The target is the bacterial inorganic pyrophosphatase Ppa.

Target sequence: MITTSLEKIGNKEIAAYERPKNLRATSVPFTGSPRNHPIDTEKIQLVTDAFSRLAAYYEFRADDIAFIEELASLVDPEGEVAPMVRVWVKRSSIGLRAFPFLVDEPKMSDQES

Starting minibinder, 79 residues: SEYMKEVVKYIKFLIDQLKTADAENADWLVLHIVHNLEFHGFALEKALELFADQEEAVKGNPENEQIVKDYKEEYLARQ

Computed backbone of the complex, before any changes:
């Protein structure tokens, strides 16, 4: 039983569904601060550093998520609050990892004279 | 790299949270730290230093000590 169409990131209820049995056998947990995919409503992003403007993130298809549960929020020294979730992703699913990188001015990439 | 310095800073913040965590919070905090180590490809030597910091943070709390030990063993088995 997976009802990913009813679970939303952000201001929606996440833990409304009955916890599936055998989660540990059939899924892998990931933790992070959730955010909506900016374009694809069938995808969910988990930010790996809840307080970074340039955080790497996981991206999963909602259909690959077996269960989502709320965790205690993190509070940084400035008092900023970050929501945290644990997302149980079905084994053998394909996820994406996205990393920030330094954008620099290239020297001629092919070295033509 | 400045980005990797920020990742380490975040991990150390999580380790600091671990010092006062109950077992429920310790479990997901350590998992979150481990996945940050794996996601960003930390060298084994640096990962072991950060595990030592976690071990110190939970020192005197047998339940949390076991949590860190279990996640460390799982992490090492995947290396």
């Amino acid at each position: 039983m997976i009802t990913t169409s009813l679970e939303k990131i952000g201001n929606k209820e996440i833990a409304a569904y009955e916890r599936p049995k055998n989660l540990r056998a059939t899924s892998v947990p990931f933790t992070g601060s959730p955010r909506n995919h900016p374009i694809d409503t069938e995808k969910i992003q988990l930010v790996t550093d809840a307080f970074s403007r340039l955080a790497a993130y996981y991206e999963f298809r909602a259909d690959d998520i077996a269960f989502i549960e709320e965790l205690a929020s993190l509070v940084d020294p400035e008092g900023e609050v970050a929501p945290m979730v644990r997302v149980w992703v079905k084994r053998s699913s394909i996820g994406l990892r996205a990393f920030p990188f330094l954008v620099d001015e290239p020297k001629m990439s092919d070295q033509e004279s | 790299s400045e980005y990797m310095k920020e990742v380490v800073k975040y991990i150390k913040f999580l380790i600091d949270q671990l010092k006062t965590a109950d077992a429920e919070n310790a479990d997901w905090l350590v998992l979150h730290i481990v996945h940050n180590l794996e996601f960003h490809g930390f060298a084994l030597e640096k990962a072991l230093e950060l595990f030592a910091d976690q071990e110190e943070a939970v020192k005197g709390n047998p339940e949390n000590e076991q949590i860190v030990k279990d996640y460390k063993e799982e992490y090492l088995a995947r290396q």

All structures and binding effects described here were computed rather than measured, and they may not hold in the lab.

## Round 1: Tyr10 and Asp27

Swapping the binder's tyrosine 10 to valine and aspartate 27 to serine sharply decreased predicted affinity. Tyr10, on helix 1, had rested against the target's Asp49, Phe51 and Leu74, while Asp27, on helix 2, had formed a salt bridge with target Arg86. With both the ring and the charge gone, the binder could not be placed reliably. The starting sequence remained the working design.

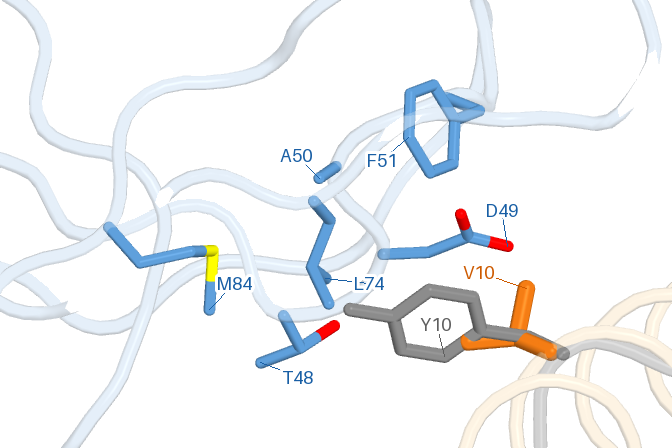
Tyrosine 10 to valine, overlaid on the earlier pose, with the old side chain gray, the new one orange and target residues including Asp49, Phe51 and Leu74 blue. The close-ups each come from a single predicted structure, whose polar contacts are dashed; the discussion ignores those that don't recur across predictions.

## Round 2: Glu6 and Gln54

Changing glutamate 6 to arginine and glutamine 54 to methionine left computed binding about the same. Glu6 had only grazed target Asp49, whereas arginine formed a hydrogen bond to target Ser52. The binder's His32 lost a hydrogen bond to target Thr31, perhaps cancelling that gain. Position 54, on helix 3, made no lasting contact either way. Neither swap was kept.

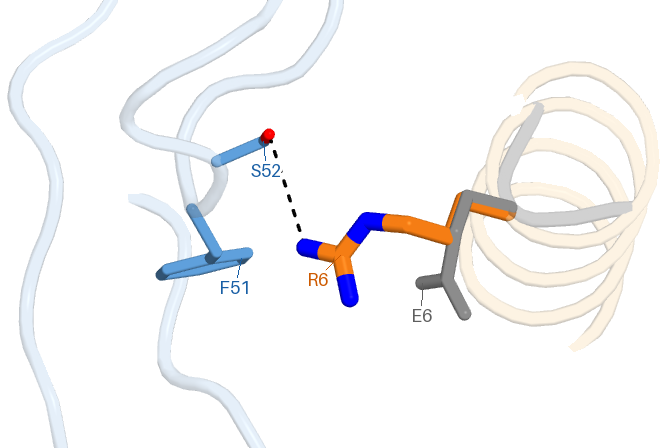
Glutamate 6 to arginine, beside target Phe51 and Ser52.

## Round 3: Tyr3 and Phe13

With tyrosine 3 changed to methionine and phenylalanine 13 to isoleucine, predicted affinity held roughly steady. Methionine took over the contact with target Pro100. Isoleucine retained the target's Asp76 and Pro77 but lost Phe51, Leu74 and Val75, while binder Trp28 picked up target Thr31. Both helix 1 positions seemed to tolerate another hydrophobic side chain, but the working design stayed unchanged.

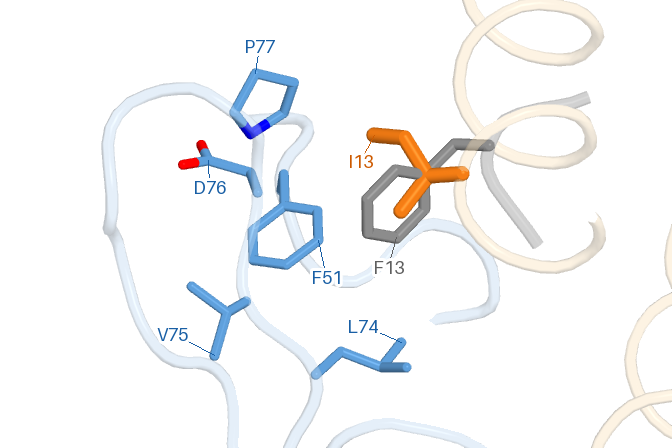
Phenylalanine 13 to isoleucine, with target Phe51 and Leu74 through Pro77.

## Round 4: Leu31 and Glu38

Swapping leucine 31 to alanine and glutamate 38 to arginine was expected to reduce affinity. Leu31, on helix 2, had leaned on target Pro29, but the short alanine merely brushed target Thr31. Position 38 hardly reached target Arg97 in either form. Lost hydrophobic packing was a plausible cause, though two nearby arginines may also have repelled each other. Both swaps were dropped.

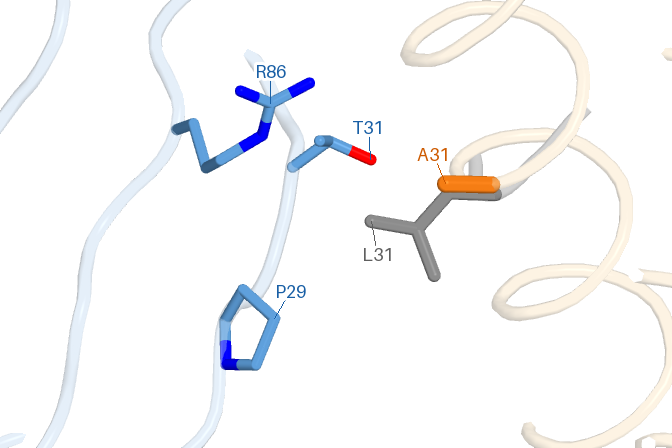
Leucine 31 to alanine, near target Pro29, Thr31 and Arg86.

## Round 5: Glu6 and Asn36

After glutamate 6 went to alanine and asparagine 36 to aspartate, computed binding fell steeply. No dependable bound arrangement emerged, and the pair was discarded. Glu6 had made little contact, but Asn36 had hydrogen-bonded to the backbone of target Thr48. Aspartate has asparagine's shape without its hydrogen bond donor, so it may have broken that link while adding an unwelcome charge.

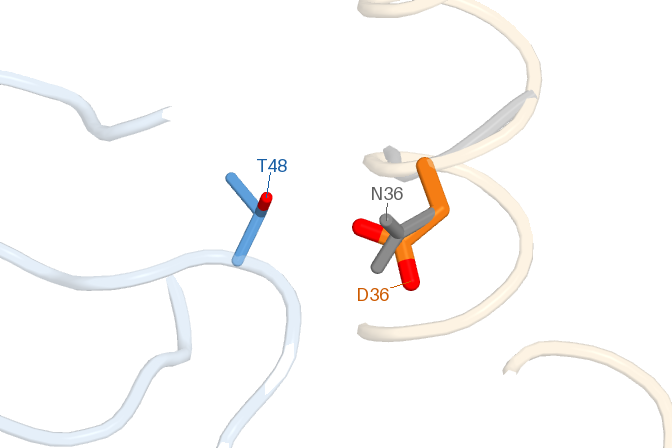
Asparagine 36 to aspartate, overlaid on the earlier pose beside target Thr48.

## Round 6: Phe13 and His32

Phenylalanine 13 to arginine, together with histidine 32 to tyrosine, greatly decreased predicted affinity. Phe13 had covered a largely hydrophobic target patch including Phe51, Leu74 and Val75, and His32 had hydrogen-bonded to the target's Thr31 and Thr48. A charge on that patch or a larger ring at position 32 could each have hurt, but there was no trustworthy structure to inspect. The variant was set aside.

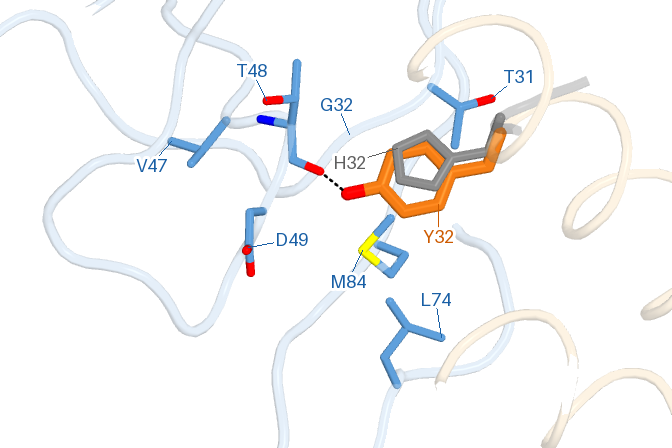
Histidine 32 to tyrosine, among target residues including Thr31, Thr48 and Met84.

## Round 7: Tyr10 and Phe13

Changing tyrosine 10 to histidine and phenylalanine 13 to lysine was expected to reduce affinity severely. The original rings sat a helical turn apart, and both touched the target's Phe51 and Leu74. Their more polar replacements probably suited that greasy surface poorly, though the binder's placement was too uncertain to tell. Neither was carried forward.

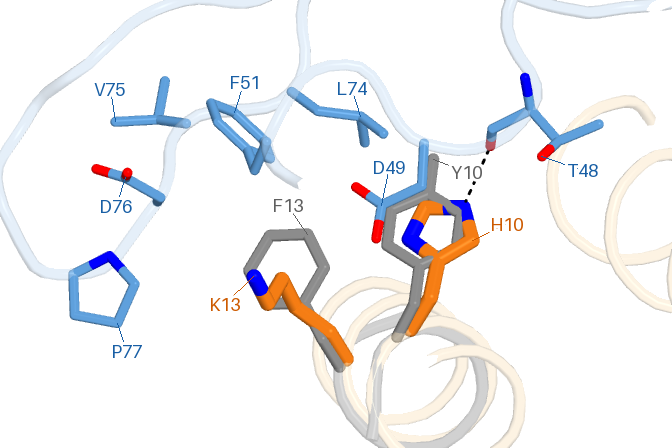
Tyrosine 10 to histidine and phenylalanine 13 to lysine, around target Phe51 and Leu74.

## Round 8: His35 and Asn36

When histidine 35 was swapped to asparagine and asparagine 36 to glutamine, computed binding went up. His35 had lain against target Phe30. Asn35 instead hydrogen-bonded to the backbone and side chain of target Thr31, and through its own backbone to target Tyr58. Gln36 preserved the bond to the backbone of target Thr48.

Nearby, binder Trp28 gained target Ala72 and binder Leu31 gained target Thr31 and Arg86, although binder His32 lost its packing against target Thr48. Amides can both donate and accept hydrogen bonds, which may have suited the target's accessible backbone here. Both swaps entered the working design.

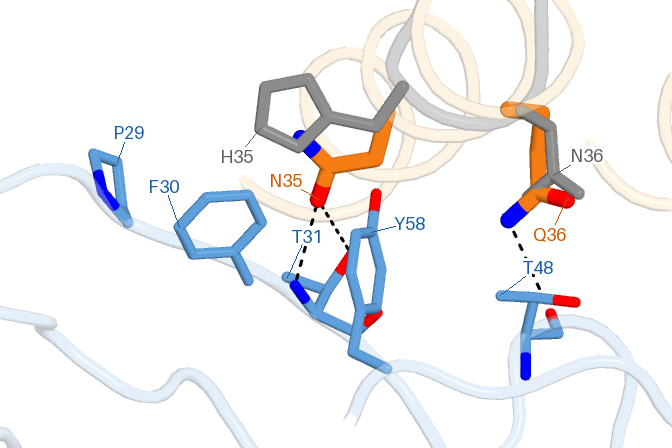
Histidine 35 to asparagine and asparagine 36 to glutamine, with target Phe30, Thr31, Thr48 and Tyr58.

## Round 9: Asp27 and Leu31

Aspartate 27 to glycine and leucine 31 to phenylalanine decreased predicted affinity relative to the new working design. Glycine gave up the salt bridge to target Arg86, and phenylalanine also lost that residue while still touching target Pro29 and Thr31. Binder Asn35 lost its hydrogen bonds to the target too. New contacts with target Thr48 apparently did not compensate, and the pair was dropped.

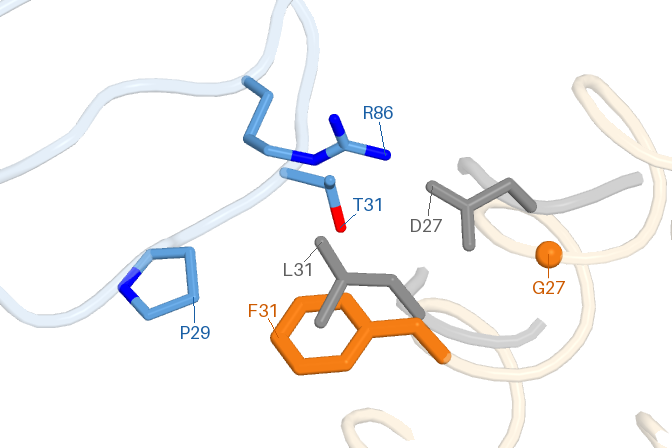
Leucine 31 to phenylalanine and aspartate 27 to glycine, near target Pro29, Thr31 and Arg86.

## Round 10: Asn25 and His32

With asparagine 25 changed to glutamate and histidine 32 to tyrosine, computed binding went down. Position 25 only skimmed target Ala72 before and after. Tyr32 packed more broadly and kept the bond to target Thr48's backbone, but lost histidine's hydrogen bonds to target Thr31, and binder Asn35 lost one there as well. Extra packing seemed a poor trade for those bonds. Neither swap stayed.

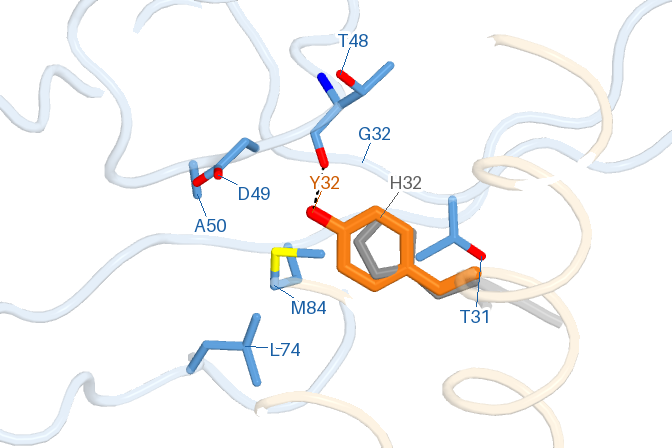
Histidine 32 to tyrosine, beside target Thr31, Gly32, Thr48 and Met84.

## Round 11: Gln17 and Leu31

Swapping glutamine 17 to isoleucine and leucine 31 to tyrosine brought a large decrease in predicted affinity. Position 17 stayed at the fringe of target Leu74. Tyr31 added a hydrogen bond to target Pro29's backbone but lost target Arg86, and binder Asn35 let go of target Thr31's backbone. The bulky ring may have disturbed its neighbors, though the contacts did not fully explain so large a drop. The working design stood.

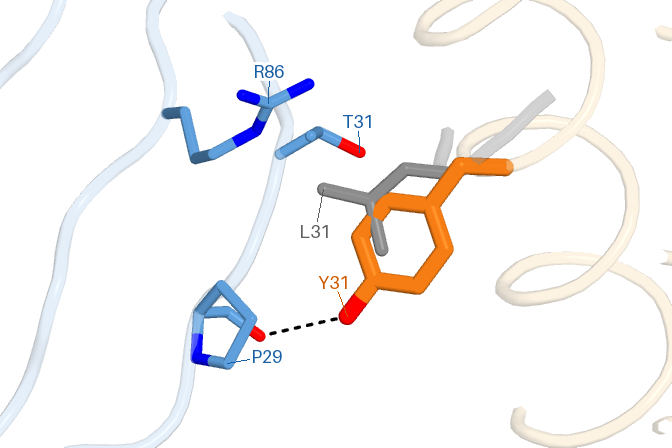
Leucine 31 to tyrosine, with target Pro29, Thr31 and Arg86.

## Round 12: Asn35 and Leu48

The binder swaps asparagine 35 to glutamine and leucine 48 to lysine were expected to reduce affinity. Gln35 still bonded to target Thr31 and also reached target Pro29 and Phe30, but the bond to target Tyr58 disappeared, as did binder Leu31's contact with target Arg86. Binder position 48, on helix 3, stayed off the interface, though lysine there might have affected the fold. The cause was unclear, and both were discarded.

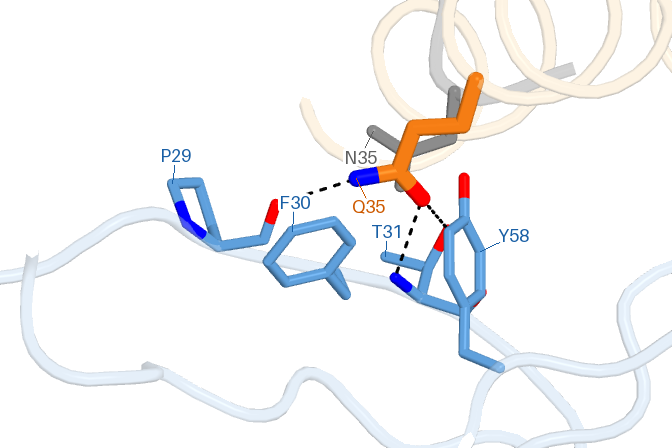
Asparagine 35 to glutamine, near target Pro29, Phe30, Thr31 and Tyr58.

## Round 13: Tyr10 and Leu31

Tyrosine 10 to histidine, paired with leucine 31 to lysine, sent computed binding far down. Tyr10 had contacted the target's Asp49 and Phe51, and Leu31 its Pro29, Thr31 and Arg86. The variant had no credible bound structure and was not kept. Weaker hydrophobic packing on both helices, plus a positive charge near Arg86, could have been responsible.

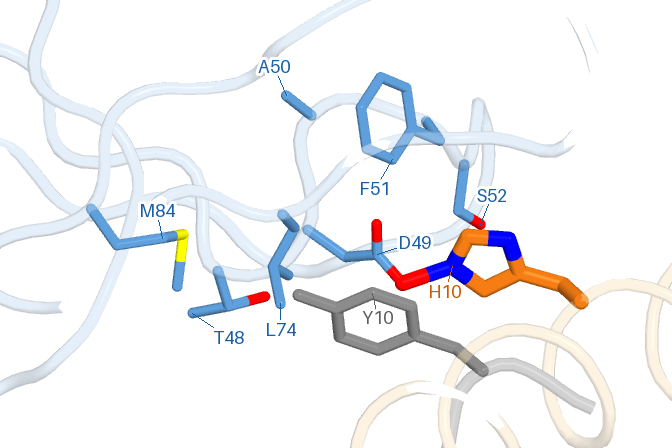
Tyrosine 10 to histidine, among target residues including Asp49, Phe51 and Leu74.

## Round 14: Leu31 and Glu38

Changing leucine 31 to arginine and glutamate 38 to aspartate decreased predicted affinity sharply. Arg31 traded leucine's packing for a hydrogen bond to target Pro29's backbone, and position 38 lost the bond its backbone had made to target Arg97. The binder shifted, with His32 and Asn35 both releasing the backbone of target Thr31. Repulsion from target Arg86 may have contributed. The pair was rejected.

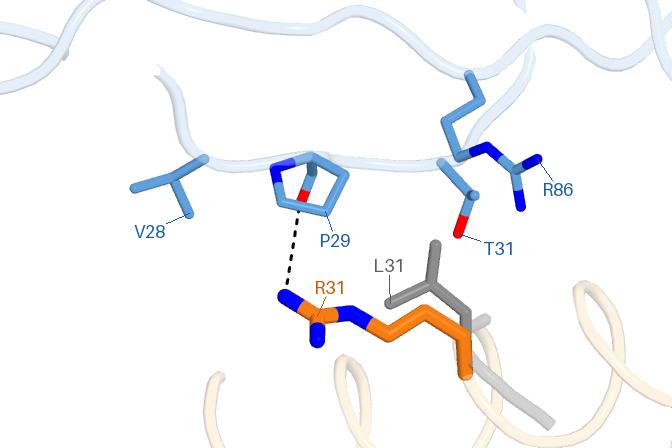
Leucine 31 to arginine, beside target Val28, Pro29, Thr31 and Arg86.

## Round 15: Tyr10 and Gly41

Swapping tyrosine 10 to phenylalanine and glycine 41 to aspartate was expected to enhance affinity. Phe10 held on to the target's Asp49 and Phe51 and added Leu74, suggesting that the ring mattered more than the hydroxyl. In a binder loop, Asp41 formed a salt bridge with target Arg97 where glycine had made no stable contact.

The backbone of binder Phe39 also bonded to Arg97, and binder His32 regained its packing against target Thr48. Either swap could have supplied the benefit, and both joined the working design.

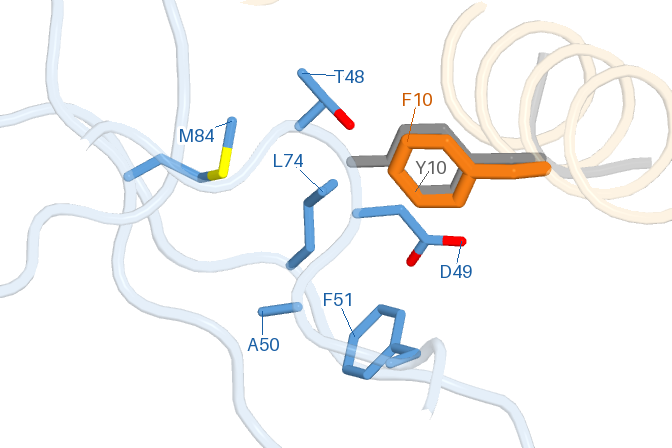
Tyrosine 10 to phenylalanine, with target residues including Asp49, Phe51 and Leu74.

## Round 16: Leu31 and Asn35

After leucine 31 went to glutamine and asparagine 35 to tryptophan, computed binding dropped steeply. Gln31 still touched target Pro29 and Thr31, and it hydrogen-bonded to target Arg86. Trp35 lay against the target's Phe30, Thr31 and Tyr58 but gave up asparagine's bonds to Thr31, and binder Asp41 lost its salt bridge. Those polar losses may have outweighed the added packing. Neither swap was kept.

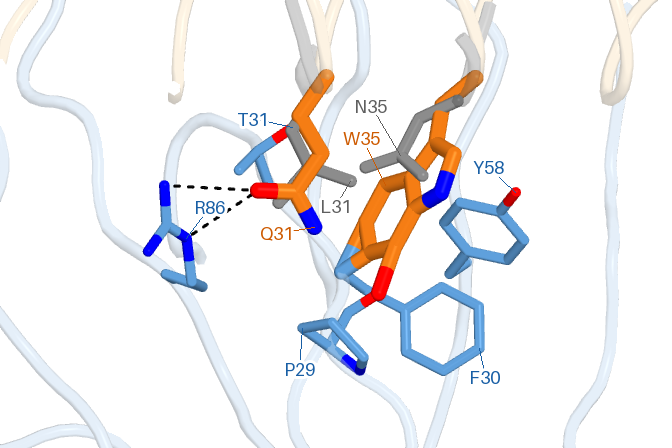
Asparagine 35 to tryptophan and leucine 31 to glutamine, near target Pro29, Phe30, Thr31, Tyr58 and Arg86.

## The final design

The best design came from round 15, with predicted affinity far above the start. It carried four swaps: tyrosine 10 to phenylalanine, histidine 35 to asparagine, asparagine 36 to glutamine and glycine 41 to aspartate.

Final sequence: SEYMKEVVKFIKFLIDQLKTADAENADWLVLHIVNQLEFHDFALEKALELFADQEEAVKGNPENEQIVKDYKEEYLARQ

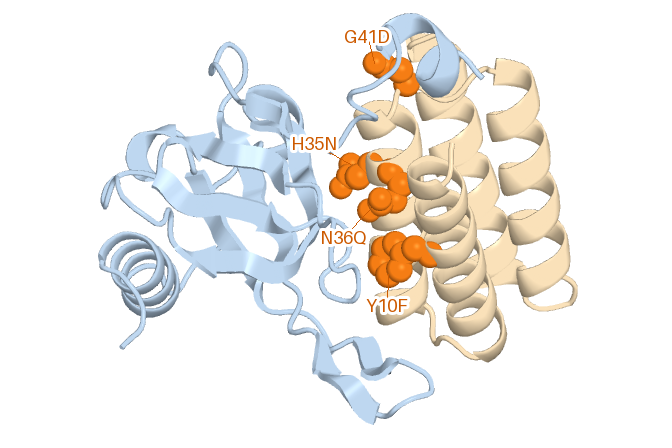
The final complex, with the target pale blue, the binder pale orange and side chains that differ from the start as orange spheres.

## What this target wants

Because swaps always came in pairs, preferences at single positions are inferences. At the center, the predictions favored hydrogen bonds from the binder's helix 2 to the target's Thr31 and Thr48, supplied by histidine at 32, asparagine at 35 and glutamine at 36.

Around that center they favored hydrophobic packing: leucine at binder position 31 against target Pro29, phenylalanine at 10 against target Phe51 and Leu74, and a nonpolar side chain at 13. Binder Trp28 and Phe39 made broad contacts too, though neither was varied. Aspartates at binder positions 27 and 41 paired with the target's Arg86 and Arg97.

The predictions disfavored variants with valine or histidine at binder position 10, a positive charge at 13, no acid at 27, tyrosine at 32, glutamine or tryptophan at 35, or aspartate at 36. Every variant that replaced Leu31 lost predicted affinity, whether the new side chain was smaller, aromatic, polar or charged.